A minibinder against a MarR family regulator

The binder covers a mostly helical surface on a DNA-binding MarR family transcriptional regulator from Bacillota. Aromatic and aliphatic side chains from both ends of the target chain form a hydrophobic patch, bordered by polar groups and several arginines.

The target sequence: MEGFFQHYLRLYRPLINALNELLSEYNLSYSLWQVIYYIKHNGPSTLVEIAKRYSVEKPSITRRVNALEELRLIEKRESRDRREKVIQLTPLGEEIYASCRKKISSFERKMMEHLTEDELQNFFHTLSKIQQQFYSKEGKQQ

The starting minibinder, 66 residues long: QNFSLGGDALMRMVDFLQKFIKELAKAVEEETGIDLEEEVAEMGIDDEDERVAALRDSLLPILDSQ

The predicted pose of the binder on its target:
């Protein structure tokens, strides 16, 4: 267990760099991809919903949405709620999602070829337990 | 909303890392009084993914000292 946090943190730069390189062909960053991915899988969504999913502040998510609108990958429309507009993928956004998803999936398969699904599930289970200790028991009980 | 393991595992790892980095930075601030997110904000990094990476870089020396 010694050095676990350091080993885990060291994964971030190689992973995020590889993803940003793959996405740069489409003028995207990983942060922008997260918005596209969320909307694809949850349907038309508000800024608040997307910000909550990724634990980001409103200025950050607003900047991402503005960039994606400039790329014409998303658009805003009225919703039945009427309190906030919802954001949805354009037809170009759907095409770019499909292309990016294919490249990301191909890269993941190559990286994971020596790992079992059980190893990955155990890894995520461990991380979730650690995260719950930070959120639920951050010194308020212990 | 159909996830394939080929497309989800890597993104789940990266998304979890980003959240973990931010939560750890908050825990460090609570314990030490050092506002790491403010320090990173003062670096003038425009790229959001690089801002998270810089936050991760700031955490490593602190963890090594414990």

The binder's first helix lies along the hydrophobic patch, while its third runs beside the target's N-terminal helix and offers acidic side chains to target Arg13 and Arg64. Nothing here is measured in a lab: both the structures and the effects are computed predictions. Each step starts from the baseline, the best design so far, and is compared with it.

Step 1 makes the replacements M13I, F16N, K19D and D57E. Binder Met13 rests on target Phe123 and Phe124, and Phe16 on target Leu127 and Gln131. Lys19 only grazes the surface, and Asp57 pairs with target Arg13. The set is predicted to be tolerated, and the baseline stays. Ile13 keeps both phenylalanines, Asn16 hydrogen bonds to target Tyr8, and Glu57 loses the salt bridge, which suggests that this pairing is dispensable.

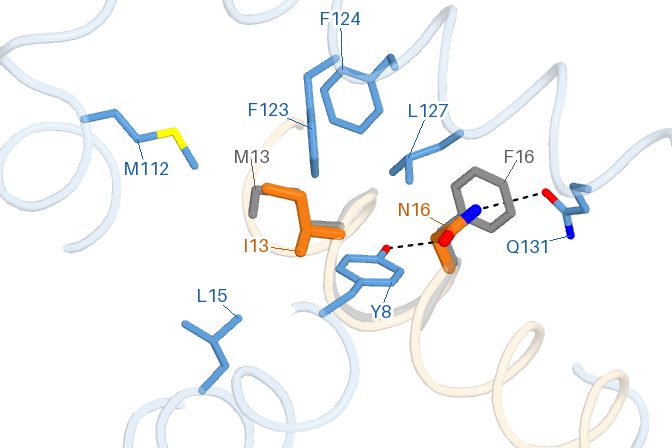
M13I and F16N near target Tyr8, Phe123, Phe124 and Leu127, with old side chains gray, new ones orange and target residues blue. Each close-up shows one of several predicted models, with close polar atoms joined by dashes; only those that persist from model to model count as bonds in the text.

Step 2 tries G6H, R12M, E50V and A53N. Binder Gly6 has little contact, Arg12 lies against target Phe124, Glu50 pairs with target Arg13, and Ala53 touches target Tyr12 and Arg13. This design ranks lower and is dropped. Met12 and Asn53 keep their partners, but valine cannot form the salt bridge, and binder Glu48 loses its hydrogen bond to target Ser60. Those polar losses may account for the decline.

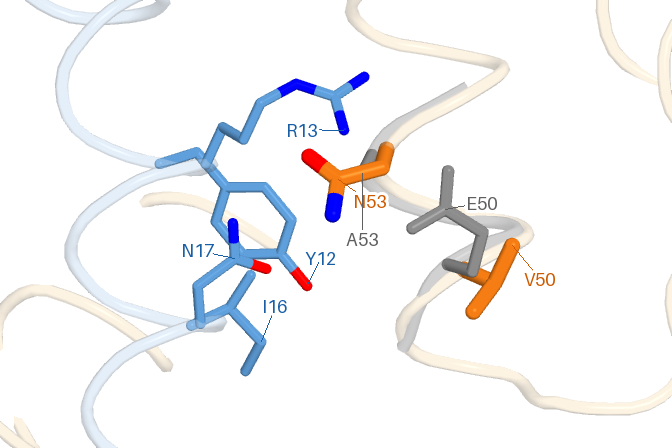
A53N and E50V beside target Tyr12, Arg13 and Ile16.

Step 3 combines R12F, Q18V, D49F and R56Q. Besides the Arg12 contact, this involves hydrogen bonds from binder Gln18 to target Tyr12 and Gln34, from Asp49 to target Tyr30 and Ser31, and from Arg56 to the backbone of target Leu9. The predicted effect is neutral, so the baseline holds. Phe12 reaches target Leu127, Val18 stays on target Tyr12, Phe49 covers target Ile16, Tyr30, Ser31 and Gln34, and Gln56 keeps the backbone bond. Added packing perhaps offsets the lost hydrogen bonds.

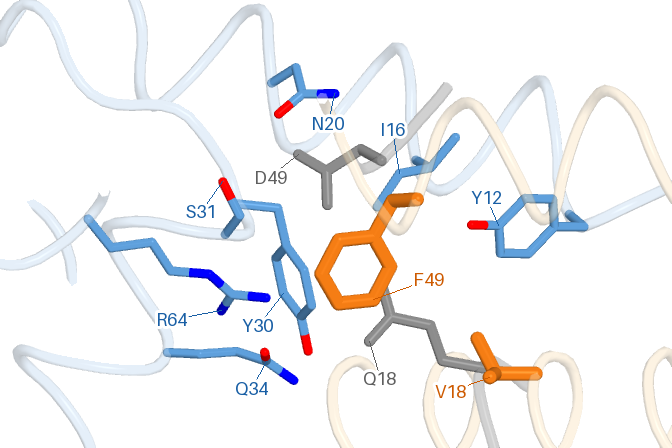
D49F and Q18V with target Tyr12, Tyr30, Ser31 and Gln34.

Step 4 brings Q1L, V52Q, D57Y and L60M. Binder Gln1 has no steady partner, Val52 sits on target Tyr12, Asp57 pairs with target Arg13, and Leu60 meets target Gln6 and Leu9. The combination is predicted to be very damaging and is discarded. Gln52 puts a polar amide against the tyrosine, Tyr57 makes no lasting contact, and binder Glu48 loses its salt bridge to target Arg64. Since step 1 tolerates losing the Asp57 bridge, that loss alone is an unlikely explanation.

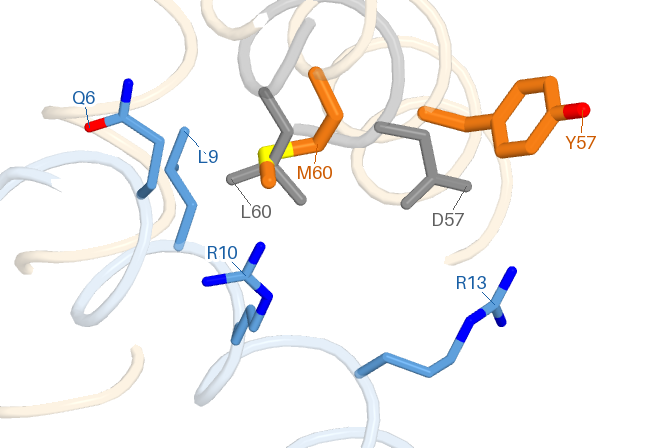
L60M and D57Y near target Gln6, Leu9, Arg10 and Arg13.

Step 5 makes L5R and L17M. Binder Leu5, in the opening loop, touches target Glu117, while Leu17, in the first helix, nestles among target Tyr8, Leu11 and Tyr12. The pair ranks level with the baseline and is not kept. Arg5 only brushes the glutamate. Met17 retains leucine's partners and adds target Leu15, so a flexible hydrophobic chain of similar size seems to fit.

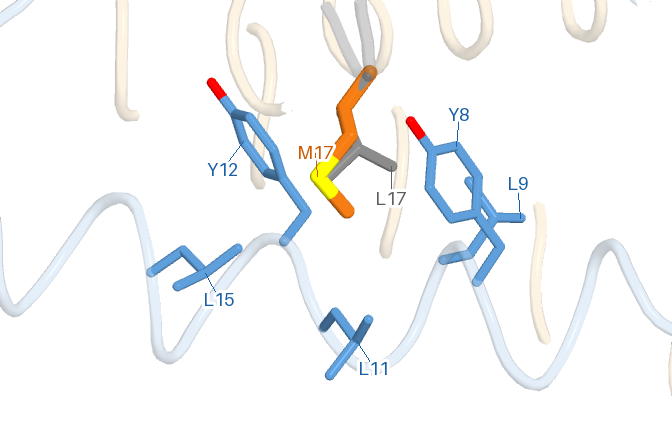
L17M among target Tyr8, Leu11, Tyr12 and Leu15.

Step 6 pairs F16N with E48D. Binder Phe16 lies on target Leu127 and Gln131, and Glu48, in the third helix, bonds to target Ser60 and Arg64. The pair is expected to enhance affinity and gives the new baseline. Asp48 keeps both partners and adds a salt bridge to target Arg63, whereas Asn16 makes only glancing contact. The shorter acid may sit better between the arginines, although no variant tests E48D alone.

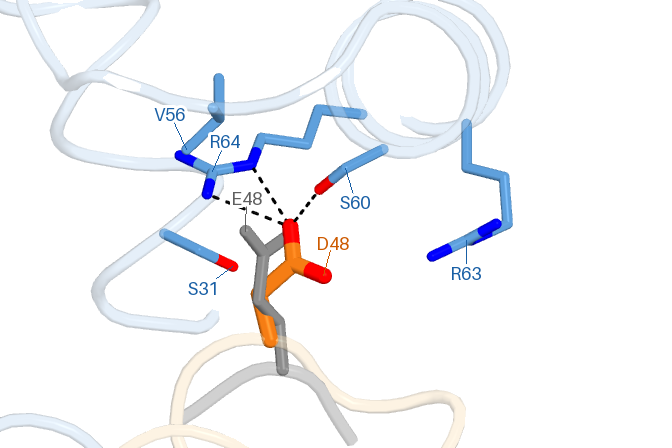
E48D beside target Ser60, Arg63 and Arg64.

Step 7 introduces R12H, E50P, A53R and L63F. Binder Arg12 touches target Phe124, Glu50 and Ala53 both meet target Arg13, and Leu63 rests on target Gln6. The predicted effect is strongly negative, and the set is dropped. The binder can no longer be placed reliably, so there are no new contacts to read. Plausibly, proline disturbs the third helix, while removing an acid and adding an arginine repels target Arg13.

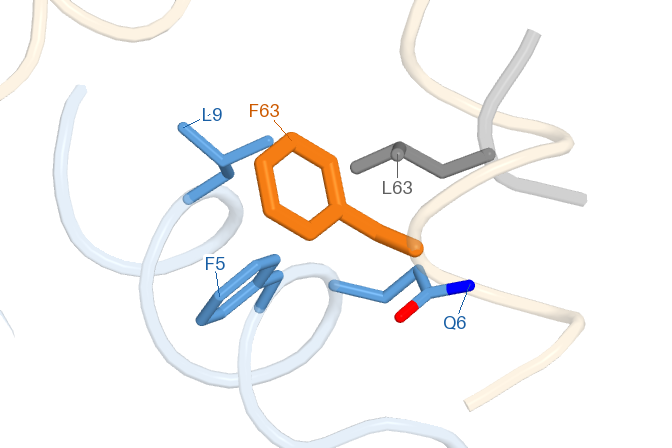
L63F, laid onto the earlier design's pose, near target Phe5, Gln6 and Leu9.

Step 8 tests R12L, N16V, L17V and E50D. Binder Arg12 lies on target Phe124, Asn16 skims the surface, Leu17 contacts target Tyr8, Leu11 and Tyr12, and Glu50 pairs with target Arg13. The design ranks far lower and is set aside. Leu12 and Val16 gain packing, but Val17 no longer reaches target Leu11 and Asp50 loses the salt bridge. Both shortened side chains keep their chemical character, which suggests that reach matters at one or both sites.

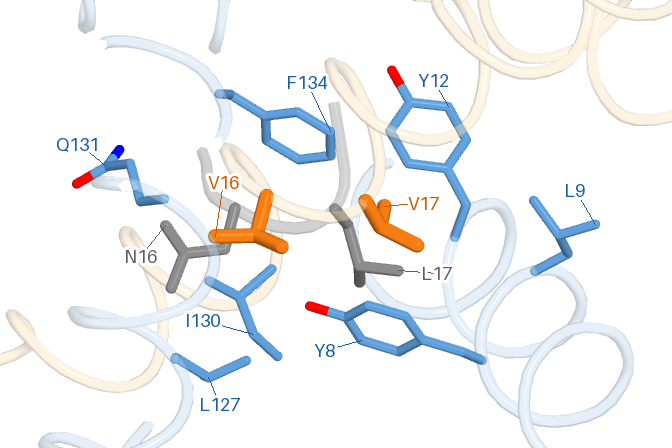
L17V and N16V with target Tyr8, Tyr12, Leu127 and Gln131.

Step 9 makes F3Y, M13I, F20M and V52M. Binder Phe3 has no steady partner, and Met13 touches target Met112, Phe123 and Phe124. Phe20 meets target Phe5, Tyr8, Leu9 and Phe134, and Val52 sits on target Tyr12. The set is predicted to be advantageous, and all four replacements enter the baseline. Met20 trades target Leu9 for Ile130, Ile13 keeps the phenylalanines, Met52 stays on the tyrosine and Tyr3 remains free. Binder Asn16 also gains a hydrogen bond to target Tyr8. The first helix may settle more snugly, but the credit belongs to the group.

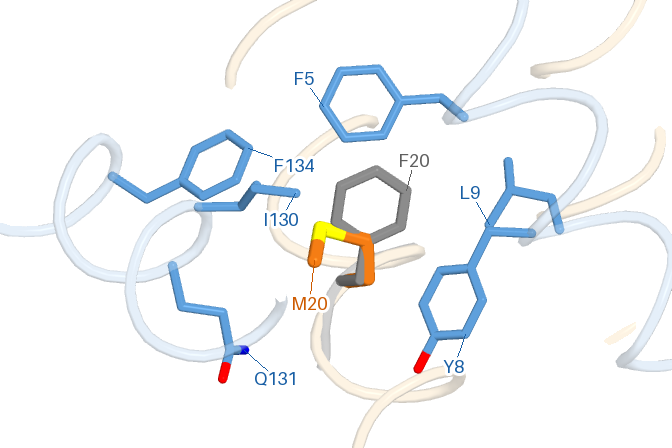
F20M among target Phe5, Tyr8, Ile130 and Phe134.

Step 10 combines L10D, E23Y, L60V and L63R. Binder Leu10 tucks against target Leu15, Leu19, Phe107 and Glu108, Glu23 touches target Phe134, and Leu60 and Leu63 lie by target Gln6. These replacements are expected to hurt severely and are not kept. No dependable pose emerges. Burying a carboxylate in the largely hydrophobic site of Leu10 is a likely cost, though the other changes may contribute.

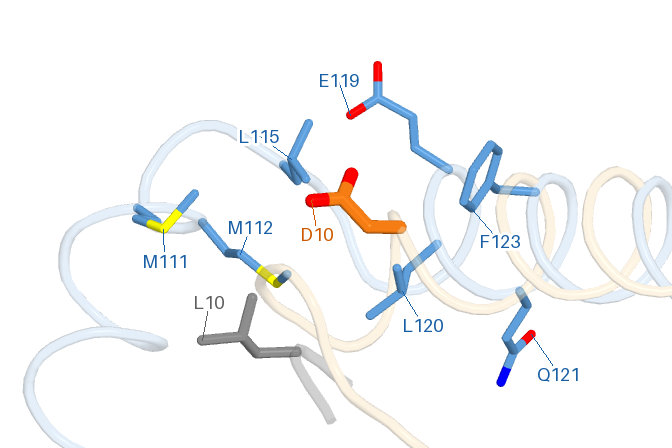
L10D, laid onto the earlier design's pose, with target Met111, Met112, Leu120 and Phe123.

Step 11 tries A9S, E23Q, E50F and R51D. Binder Ala9 bonds through its backbone to target Glu108, Glu23 touches target Phe134, Glu50 pairs with target Arg13, and Arg51 sits near the like charge of target Arg63. The set is expected to reduce affinity greatly, leaving the baseline unchanged. Ser9 and Gln23 preserve their contacts, but Phe50 finds no steady partner and Asp51 only grazes target Arg13. An acid one position along apparently cannot stand in for Glu50.

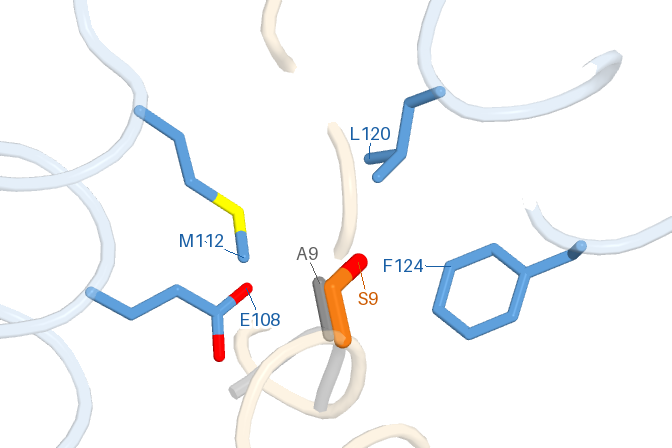
A9S near target Glu108, Met112 and Phe124.

Step 12 makes A9P and R56S. Binder Ala9 touches target Met112 and Phe124 as well as bonding to Glu108, and Arg56 lies along target Leu9 and Arg13. The pair is predicted to be tolerated, without displacing the baseline. Pro9, lacking an amide hydrogen, exchanges the hydrogen bond for packing, and Ser56 nearly leaves the interface. Proline probably fits because this is the start of the helix.

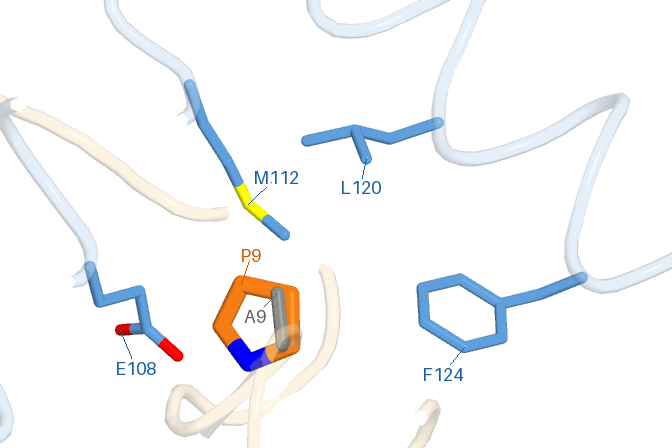
A9P beside target Glu108, Met112 and Phe124.

Step 13 restores four starting residues with Y3F, N16F, M20F and D48E. Binder Tyr3 is free, Asn16 bonds to target Tyr8 and Gln131, Met20 contacts target Phe5, Tyr8, Ile130 and Phe134, and Asp48 bridges target Arg63 and Arg64. The predicted effect is negative, so the baseline stands. Phe16 packs broadly but forfeits the hydrogen bonds, Phe20 loses target Tyr8 and Ile130, and Glu48 loses target Arg63. This agrees with steps 6 and 9 without separating the contributions.

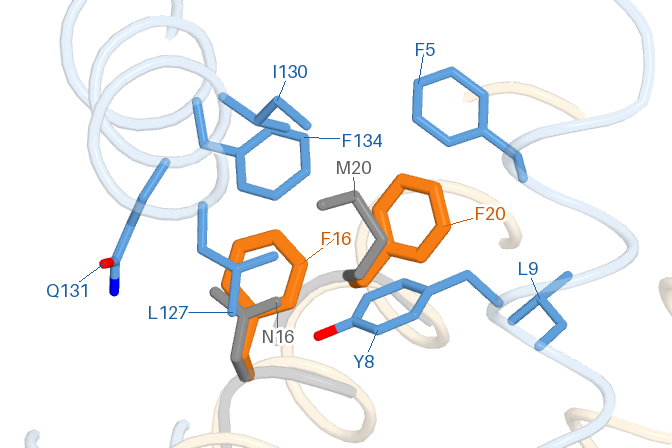
N16F and M20F among target Phe5, Tyr8, Ile130, Gln131 and Phe134.

Step 14 brings A9L, L17S, Q18K and I21L. Binder Ala9 sits by target Glu108, Met112 and Phe124. Leu17, Gln18 and Ile21 gather around target Tyr12, with Gln18 hydrogen bonding to it and to target Gln34. The design ranks much lower and is discarded. Leu9 of the binder keeps alanine's contacts, but Ser17 touches only the tyrosine, Leu21 leaves it, and Lys18 loses the hydrogen bonds. Binder Asp15 also loses its salt bridge to target Arg53. Because step 3 tolerates losing the Gln18 bonds, the underfilled Leu17 site or the added positive charge looks more suspect.

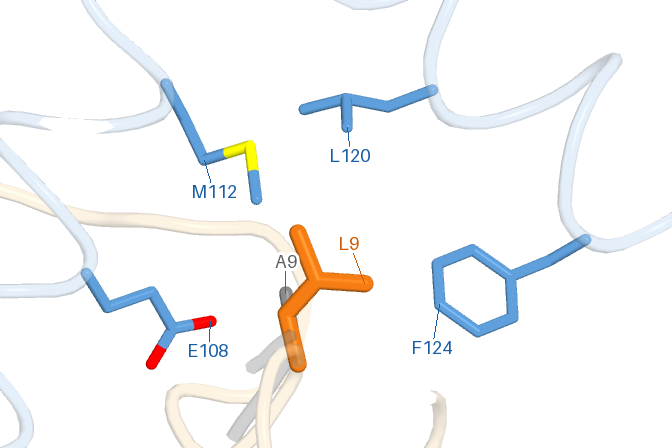
A9L with target Glu108, Met112, Leu120 and Phe124.

Step 15 tests G7Q, L17Y, L24F and L59F. The backbone of binder Gly7 bonds to target Arg101, and all three leucines touch target Leu9, with Leu24 also on target Phe5 and Phe134. The set is predicted to be highly damaging and is dropped. The new rings retain the old contacts, and Tyr17 even bonds to the backbone of target Tyr8. However, Gln7 loses the arginine, and binder Asp15 loses its hydrogen bonds to target Tyr30 and Gln34. The extra bulk may shift the first helix away from its polar partners.

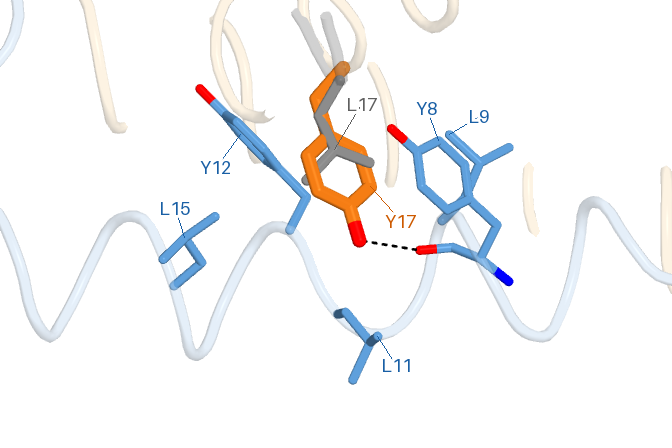
L17Y among target Tyr8, Leu9, Leu11, Tyr12 and Leu15.

Step 16 pairs A9P with L60I. Binder Ala9 bonds to target Glu108, and Leu60 rests on target Gln6 and Leu9. The predicted effect is neutral, and neither replacement is kept. Pro9 behaves as in step 12, while Ile60 retains only target Leu9, suggesting that its contact with the glutamine matters little.

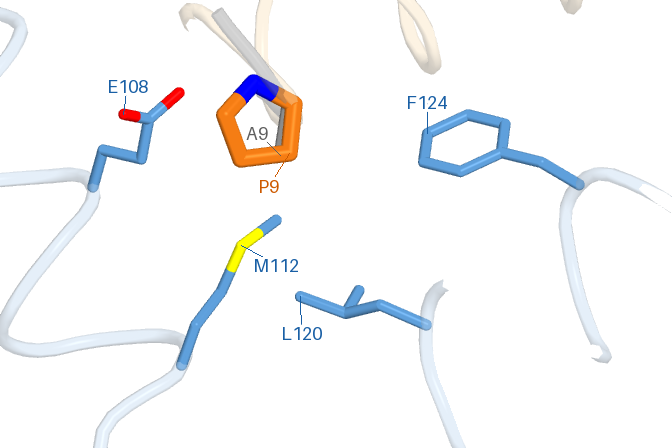
A9P near target Glu108, Met112, Leu120 and Phe124.

The best design is the baseline from step 9, which carries F3Y, M13I, F16N, F20M, E48D and V52M. It ranks far higher than the start, and its interface is predicted with confidence.

Its sequence: QNYSLGGDALMRIVDNLQKMIKELAKAVEEETGIDLEEEVAEMGIDDDDERMAALRDSLLPILDSQ

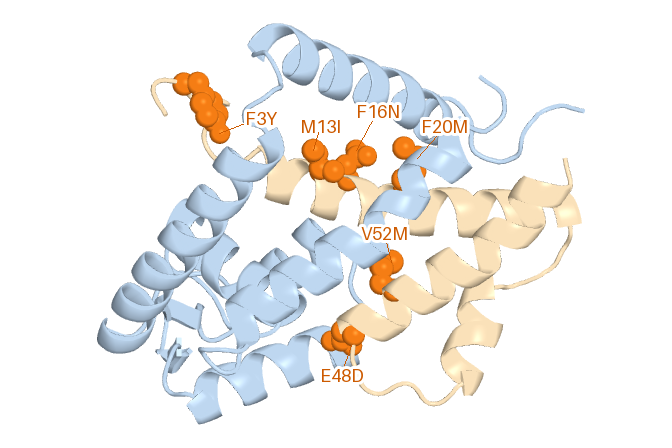
The whole final complex, with the target pale blue, the binder pale orange and the side chains that differ from the start as orange spheres.

The predictions favor a first helix that presents a flexible or aliphatic hydrophobic face, made of binder Leu10, Ile13, Val14, Leu17 and Met20. Position 17 appears to need the size of leucine or methionine. Beside that face, the favored designs use binder Asp15 to engage target Tyr30, Gln34 and Arg53, and Asn16 to bond with target Tyr8 and Gln131. On the third helix they use acids of particular lengths: aspartate at 48 for target Arg63 and Arg64, and glutamate at 50 for target Arg13. Binder positions 5, 9, 12 and 56 look more forgiving.

The predictions disfavor an acid at binder position 10, a small or bulky aromatic residue at 17, and any tested departure from Glu50. Since every replacement comes in a group, these preferences are inferences, best supported at positions 17 and 50, where the pattern recurs.